Side-chain swaps in a minibinder against a Gordonia DinB-like protein

The target is a DinB-like domain-containing protein from Gordonia, and the sequence used may be just one domain of it. The site is a patch of loops and short strands bordered by helices.

Target sequence: MATDTKDWSVYAARRCDECGFDASAVDRDDIAAKVRVAANDWAGFLRDSEAGELRERPAPQVWSPLEYGVHVRDVIRLFTDRVGQMLTMDSPGFPGWDQEAAAAAARYNEQDPGIVAEEVAADGDRLGRVVDGLAAGDWDRVGARETRQFTVEFLLRYLLHDVMHHWHDVGGEI

Starting design, a 79-residue minibinder: QNFNMTREEVVNIFYDFIREDPSASLEFSEQAMEILEDDGDEDELIEVAREYLSDYFDDDEDLEDFARRFAYIYYTSGH

Predicted complex (target, then binder):
Amino acid sequence: MATDTKDWSVYAARRCDECGFDASAVDRDDIAAKVRVAANDWAGFLRDSEAGELRERPAPQVWSPLEYGVHVRDVIRLFTDRVGQMLTMDSPGFPGWDQEAAAAAARYNEQDPGIVAEEVAADGDRLGRVVDGLAAGDWDRVGARETRQFTVEFLLRYLLHDVMHHWHDVGGEI
Amino acid sequence: QNFNMTREEVVNIFYDFIREDPSASLEFSEQAMEILEDDGDEDELIEVAREYLSDYFDDDEDLEDFARRFAYIYYTSGH
């Protein structure tokens, strides 16, 4: 069953060999704080780096740091929307999301790093507030992206890994 | 890959399973994940599907087709 696409959600449940982050080791009670810290680290990086350096792709098929930053903003938004649906609907289903198509359509490398920084910080804080508001039973609510079923807790750990993995991609310390 | 069931048909059967029995669907999902993460054998996934989903299909050929396409969708879904 070999494919040409990796399932990144597996790292919600185990340490990632590539970036070293272990989303499964984060206490449930620390998830909101971890989201906010990671988002603020990204925002600081985007504010403080030179714009030309942020837009430089290391190779034609490897995203620039700015493109990773915009991707992180969009993943936080996407997953916040999915959690919201899982809290209010009975077992919602989601279509897959094609990150390459999204990056091309929104011209990620042409966006303003300062604006993206503000958006990442705000979106991280919004997700943090959603997580702070979860009741005990909410963590076990389910939804599915096509054939991949998630609880709210699993989806948040999946998100944490994605954000931290790309932090590693831009040279950030895990 | 040639499949008798469409992507939408497979996904809708799975969503029906999730809504009908969330606990069993999580058990199925965990076992399927374990198999599929390890580039696992198609026959292993079919056996897990038979354990959890046999009541959703009138014959075993349809169940096997479901499992094969389920795996294909798993590897091609994105985020």

The binder's first, second and fourth helices surround the target stretch from Arg145 to Gln149, while its C-terminal tail reaches target Trp97. Each variant is built on the current lead, the best design so far, and compared with it. All structures and binding effects here are model predictions, and experiments might show something different.

The first variant is Glu37Ala, in the binder's second helix, where the glutamate rests against target Val10 and forms a salt bridge with target Arg14. Predicted binding is stronger, and this becomes the current lead. Alanine still touches Val10, while the binder's Asp38 takes over the bridge. A small nonpolar side chain may suit the valine better, especially with a neighbor supplying the charge.

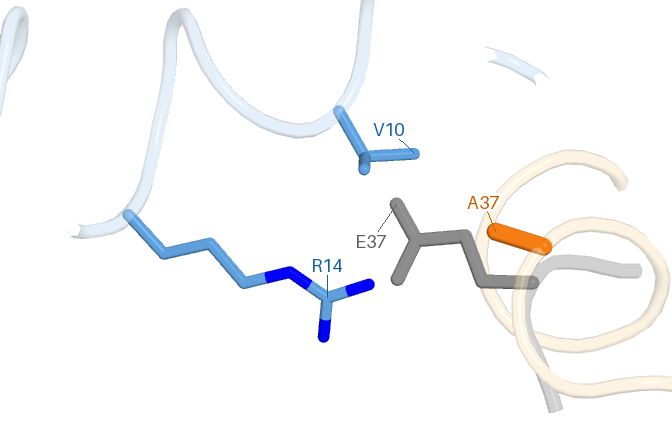
Glu37Ala near target Val10 and Arg14, with the old side chain gray, the new one orange and target residues blue. Dashes in these pictures mark polar contacts in a single prediction; a bond that most other predictions lack is treated as absent in the text.

Asp38Trp replaces the aspartate now paired with target Arg14. By the model, this variant is far less likely to bind. Tryptophan lies against target Val10 and Arg14, but the salt bridge disappears, as do hydrogen bonds elsewhere. Nonpolar bulk seems a poor substitute for a charge partner here.

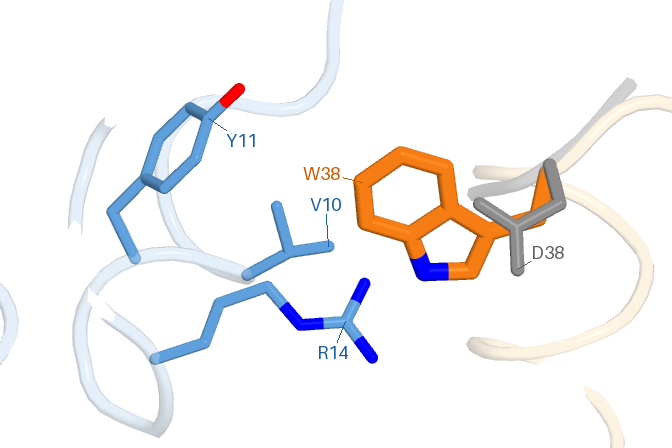
Asp38Trp with target Val10, Tyr11 and Arg14.

Tyr15Leu/Met33Phe changes two helices. Tyr15 touches target Gly93 and hydrogen-bonds to the target backbone at Phe94, Ala144 and Glu146, while Met33 contacts target Val10 and Arg148. The pair gives stronger predicted binding and is carried forward. Leucine keeps only the Gly93 contact, phenylalanine lies along target Thr147, Arg148 and Gln149, and binder Arg19 gains a bond to the target's Asp90 backbone. The tyrosine's hydrogen bonds appear dispensable, though neither swap can be credited alone.

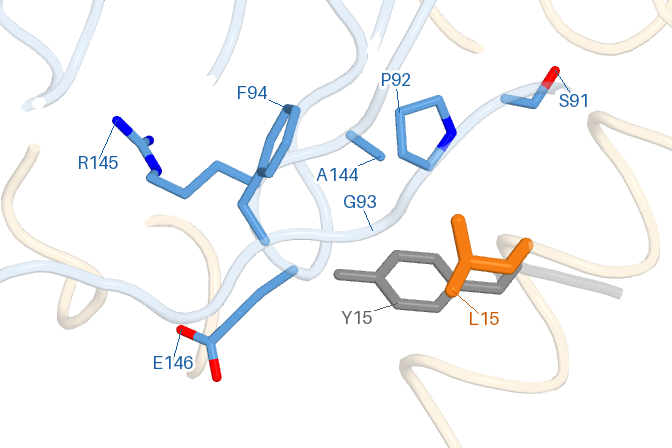
Tyr15Leu with target Gly93, Phe94, Ala144 and Glu146.

Phe33His/Tyr75Gln alters that new ring and a fourth-helix tyrosine that only grazes target Thr5. Predicted binding is essentially unchanged, so the current lead stays. Histidine hydrogen-bonds to target Arg148 and the Thr147 backbone, and glutamine remains peripheral. Polar bonds may make up for the lost nonpolar surface at position 33.

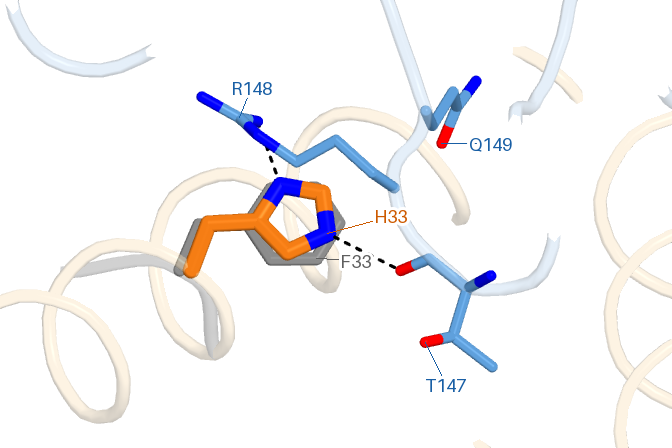
Phe33His with target Thr147, Arg148 and Gln149.

Phe14Trp enlarges a first-helix ring that sits against target Thr147 and Gln149. The model makes binding far less likely. Tryptophan adds a hydrogen bond to the Thr147 backbone but leaves Gln149, and binder Phe70 loses its own bond to Thr147. The larger ring probably disturbs a close fit.

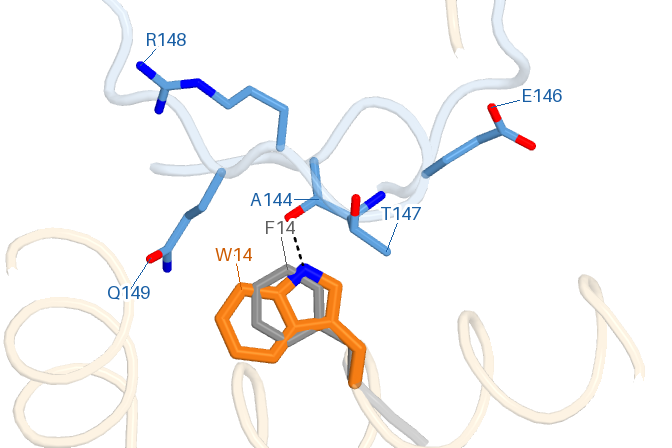
Phe14Trp with target Thr147, Arg148 and Gln149.

In Val11Gln/Ser77Asn, the original valine touches target Glu146. The serine, in the tail, contacts target Arg145, hydrogen-bonds to Glu146 and pairs backbone to backbone with target Trp97. Predicted binding is much weaker. Glutamine reaches the target's Phe94 backbone, but asparagine loses the Trp97 pairing, and binder Phe33 shifts off target Thr147 and Gln149. Either longer side chain could be displacing its neighbors.

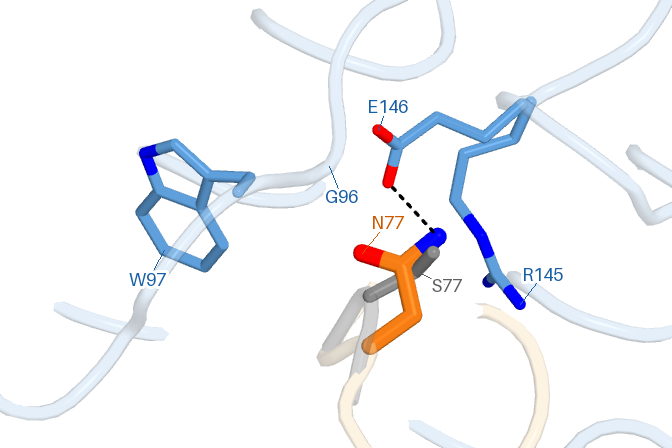
Ser77Asn with target Trp97, Arg145 and Glu146.

Ser77Asn/His79Gln combines the same serine swap with one at the terminal histidine. His79 lies against target Trp97, Gln99 and Tyr158, hydrogen-bonding to Gln99 and Tyr158 and, through its backbone, to target Arg82 and Trp97. This variant is less likely to bind, by the model. Glutamine loses Tyr158, and asparagine bonds to neither Trp97 nor Glu146. The repeated loss of the Trp97 pairing suggests that serine fits position 77 better, although that swap is never tested alone.

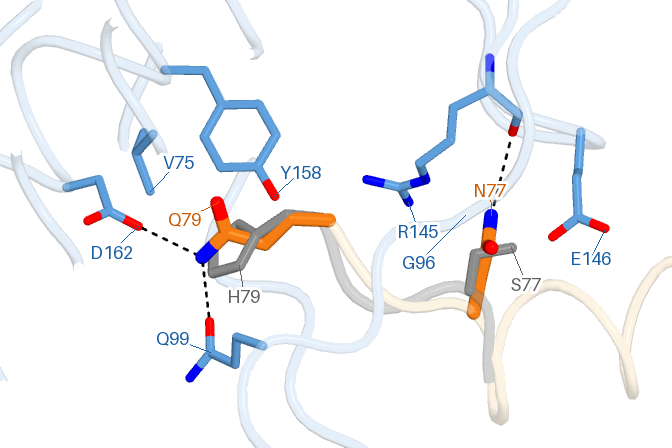
His79Gln and Ser77Asn with target Gln99, Arg145, Glu146 and Tyr158.

Phe70Gly/Tyr74Leu removes two rings from the fourth helix. Both residues make backbone hydrogen bonds to target Thr147; Phe70 also leans on that threonine, while Tyr74 bonds to target Asp7 and lies against Arg148. Predicted binding falls sharply. Glycine retains only the backbone bond, and leucine only the Arg148 contact. The lost aromatic surface and Asp7 bond probably matter, and glycine may also loosen the helix.

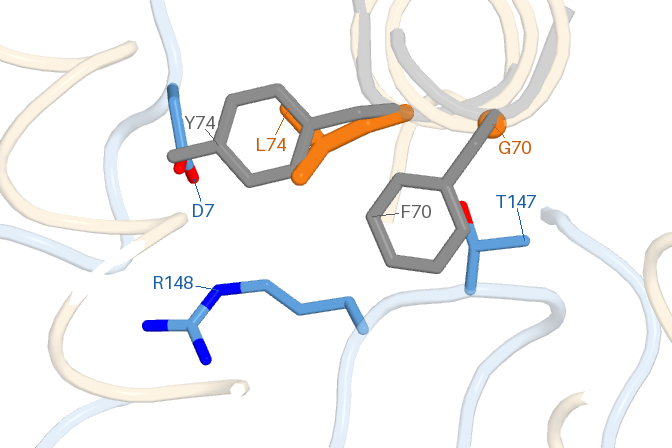
Tyr74Leu and Phe70Gly with target Asp7, Thr147 and Arg148.

Phe14Leu puts an aliphatic side chain in place of the ring against target Thr147 and Gln149. The result is a design far less likely to bind, by the model. Leucine reaches Thr147 alone, and binder Ser29 and Phe33 also lose Gln149. With tryptophan faring badly too, the position appears to need a particular size and shape beyond simple hydrophobicity.

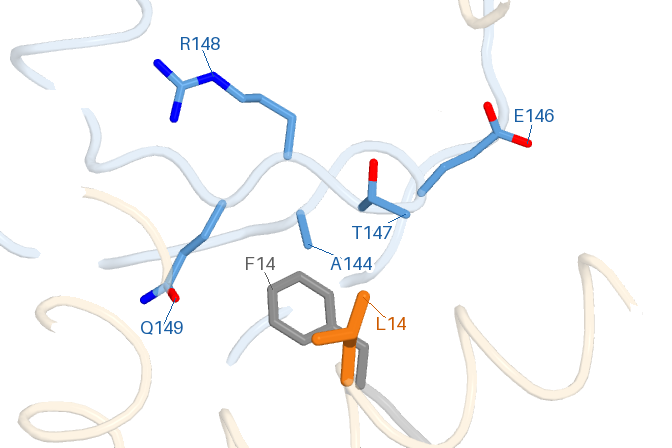
Phe14Leu with target Thr147, Arg148 and Gln149.

Val11Thr/Tyr74Pro changes the valine beside target Glu146 and the tyrosine spanning target Asp7, Thr147 and Arg148. Binding is predicted to be much weaker. Threonine preserves the Glu146 contact, whereas proline merely touches Asp7, without the tyrosine's hydrogen bonds. Proline also tends to break helices, making it the likelier cause, though the swaps are not separated.

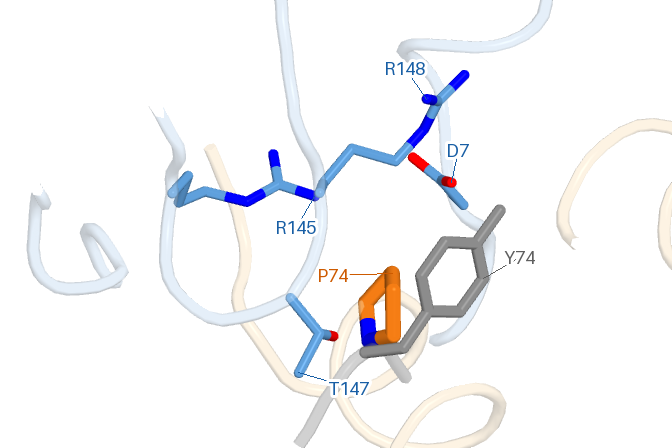
Tyr74Pro with target Asp7, Thr147 and Arg148.

Ile18Arg/Ser29Tyr replaces two residues touching target Gln149, of which the serine also hydrogen-bonds to it. Predicted binding drops steeply. The model cannot place this binder reliably, so no new contacts can be read. Crowding around Gln149 by the larger side chains is plausible but remains a guess.

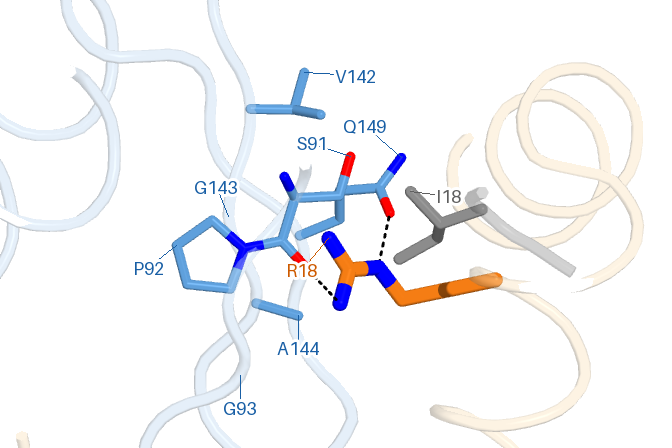
Ile18Arg with target Ser91, Val142 and Gln149.

Phe14Met/Ile73Tyr changes the ring at target Thr147 and Gln149, along with a fourth-helix isoleucine against target Glu146 and Thr147. By the model, binding becomes much less likely. Methionine makes only a backbone bond to Gln149, tyrosine finds no lasting partner, and binder Leu15 and Arg19 lose their hold on the target loop from Asp90 to Gly93. Losing nonpolar cover on Thr147 from both positions may let the binder shift.

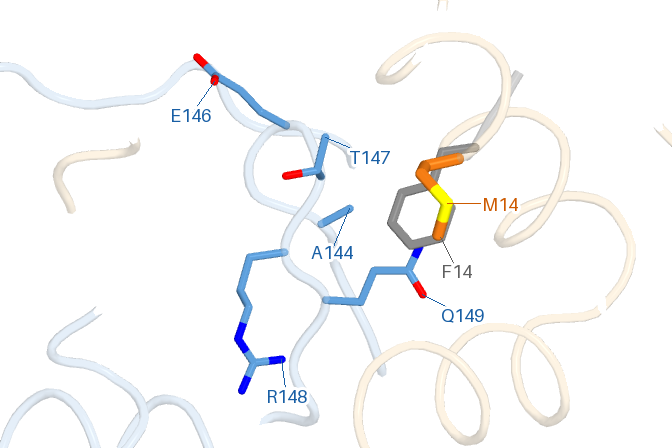
Phe14Met with target Glu146, Thr147 and Gln149.

Arg19Ala/Gly78Ser involves an arginine that hydrogen-bonds to the target backbone at Asp90 and Ser91, and a tail glycine whose backbone bonds to target Arg145. Much weaker binding is predicted. Alanine makes no consistent contact. Serine keeps the Arg145 bond and adds one to the target's Trp97 backbone, but binder Ser77 loses its pairing there. The missing arginine anchor, a rearranged tail or both could be responsible.

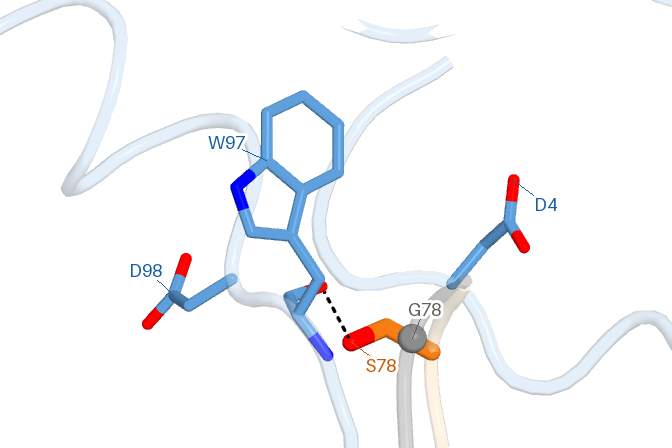
Gly78Ser with target Asp4, Trp97 and Asp98.

Leu26Glu/His79Ile swaps a second-helix leucine touching target Gln149 and the terminal histidine among target Trp97, Gln99 and Tyr158. This design is more likely to bind, by the model, and becomes the current lead. Glutamate only brushes Gln149. Isoleucine gives up the histidine's side-chain hydrogen bonds, keeps the backbone ones, and nestles against target Phe79, Trp97 and Gln99. A hydrophobic residue plausibly suits these aromatic surroundings, though the glutamate may contribute too.

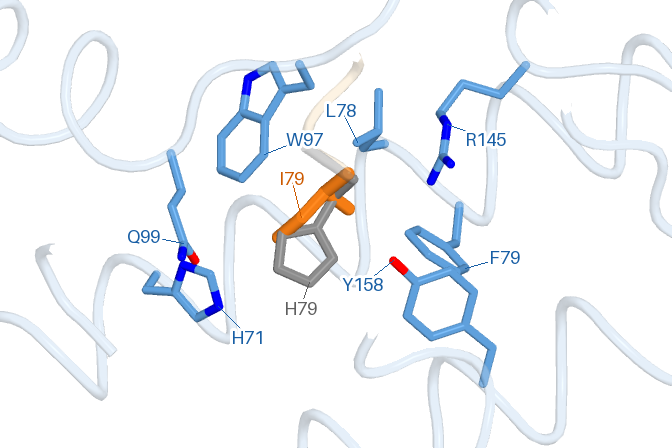
His79Ile with target Phe79, Trp97, Gln99 and Tyr158.

Ala37Arg lengthens a residue that now makes only glancing contact with target Asp7 and Val10. Predicted binding is weaker. Arginine lies against both, but binder Phe33 loses Val10, and binder Tyr74 no longer rests on target Asp7 and Arg148. Since alanine outperforms both glutamate and arginine, a long charged side chain here may get in the way of its neighbors.

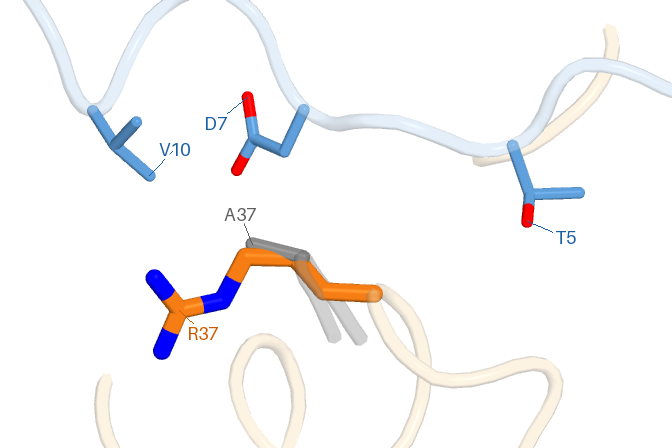
Ala37Arg with target Thr5, Asp7 and Val10.

Asn4Lys changes a loop residue near the binder's N-terminus that has no regular contact with the target. The variant is about as likely to bind, by the model, and is not kept. Lysine finds no partner either, as expected for a position away from the interface.

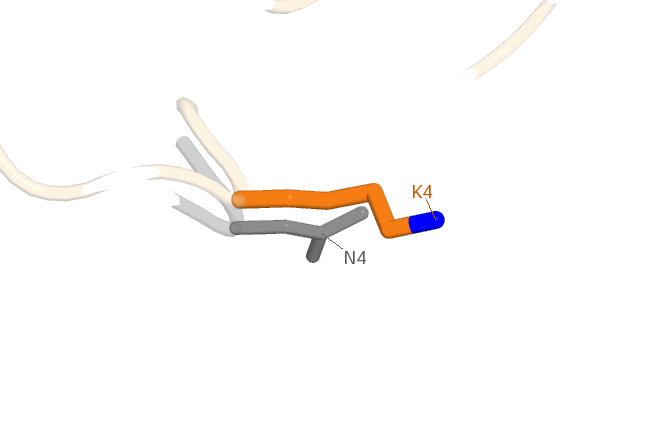
Asn4Lys, with no target residue close enough to be drawn.

Phe14Tyr/Phe33Met modifies the ring against target Thr147 and Gln149 and restores methionine at position 33, where phenylalanine now touches target Val10, Arg148 and Phe154. Predicted binding holds about level, and the current lead stands. Tyrosine contacts Thr147 and Arg148 and hydrogen-bonds to the Gln149 backbone, while methionine keeps Arg148 and Phe154. Tyrosine is probably tolerated because it preserves the six-membered ring at position 14.

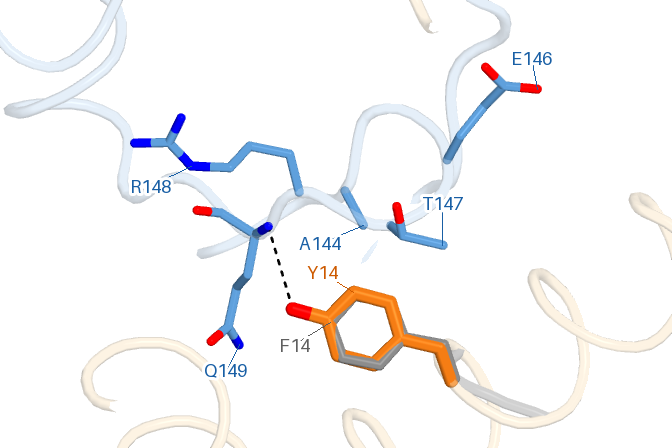
Phe14Tyr with target Thr147, Arg148 and Gln149.

Arg7Glu/Tyr74Ile reverses the charge of a first-helix residue salt-bridged to target Glu146 and replaces the tyrosine at target Asp7, Thr147 and Arg148. The model rates binding far less likely. It yields no trustworthy arrangement of the complex, so contacts cannot explain the result. Glutamate would be expected to repel Glu146, and isoleucine lacks the hydroxyl to bond with Asp7, but their shares are unknown.

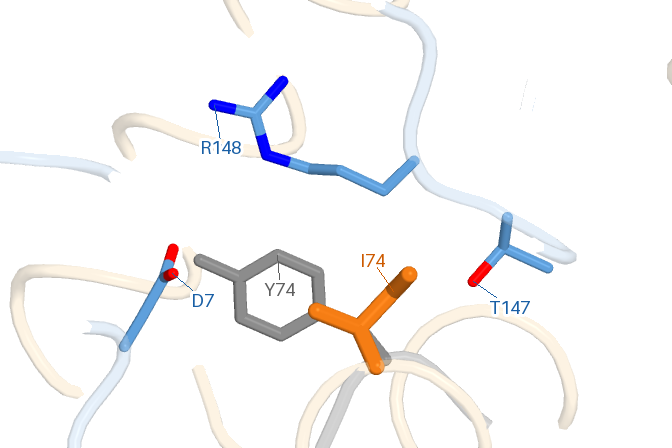
Tyr74Ile, laid onto the earlier design's pose, with target Asp7, Thr147 and Arg148.

The best design overall is the Leu26Glu/His79Ile variant, which also carries Glu37Ala and Tyr15Leu/Met33Phe. Its predicted binding is much stronger than that of the starting design, and its interface is modelled with confidence.

Final sequence: QNFNMTREEVVNIFLDFIREDPSASEEFSEQAFEILADDGDEDELIEVAREYLSDYFDDDEDLEDFARRFAYIYYTSGI

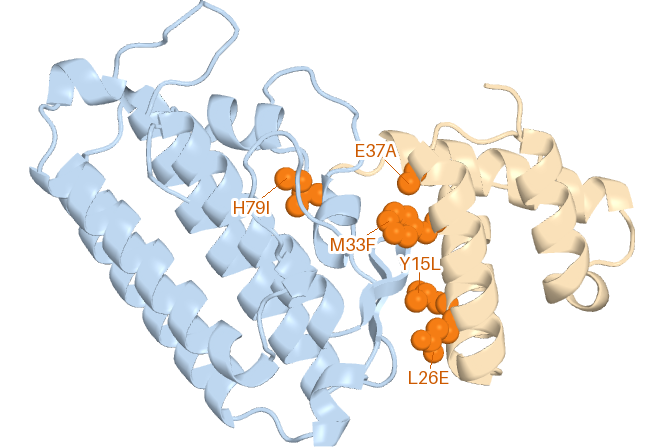
The final complex, with the target pale blue, the binder pale orange and side chains that differ from the start as orange spheres.

The predictions favor a binder that encloses target Glu146 through Gln149 in closely fitted side chains. The clearest preference is for a six-membered aromatic ring at binder position 14, with tryptophan and leucine both disfavored. Paired swaps also support keeping Phe70, Ile73 and Tyr74 around target Thr147, with the tyrosine bonding to target Asp7, and compact Val11, Ile18 and Ser29 alongside. Position 33 is more forgiving, accepting phenylalanine, histidine or methionine in the combinations tried.

At the edges, the model favors designs with binder Arg7 opposite target Glu146, Arg19 reaching the target backbone at Asp90 and Ser91, and Leu15 beside target Gly93. Position 37 does best small, and position 38 does better with aspartate than tryptophan. The favored tail has small Ser77 and Gly78 at target Arg145, then a hydrophobic Ile79 against target Phe79 and Trp97. The predictions argue against added bulk around Gln149, glycine or proline in place of the fourth helix's rings, and new hydrogen bonds that come at the cost of the existing fit.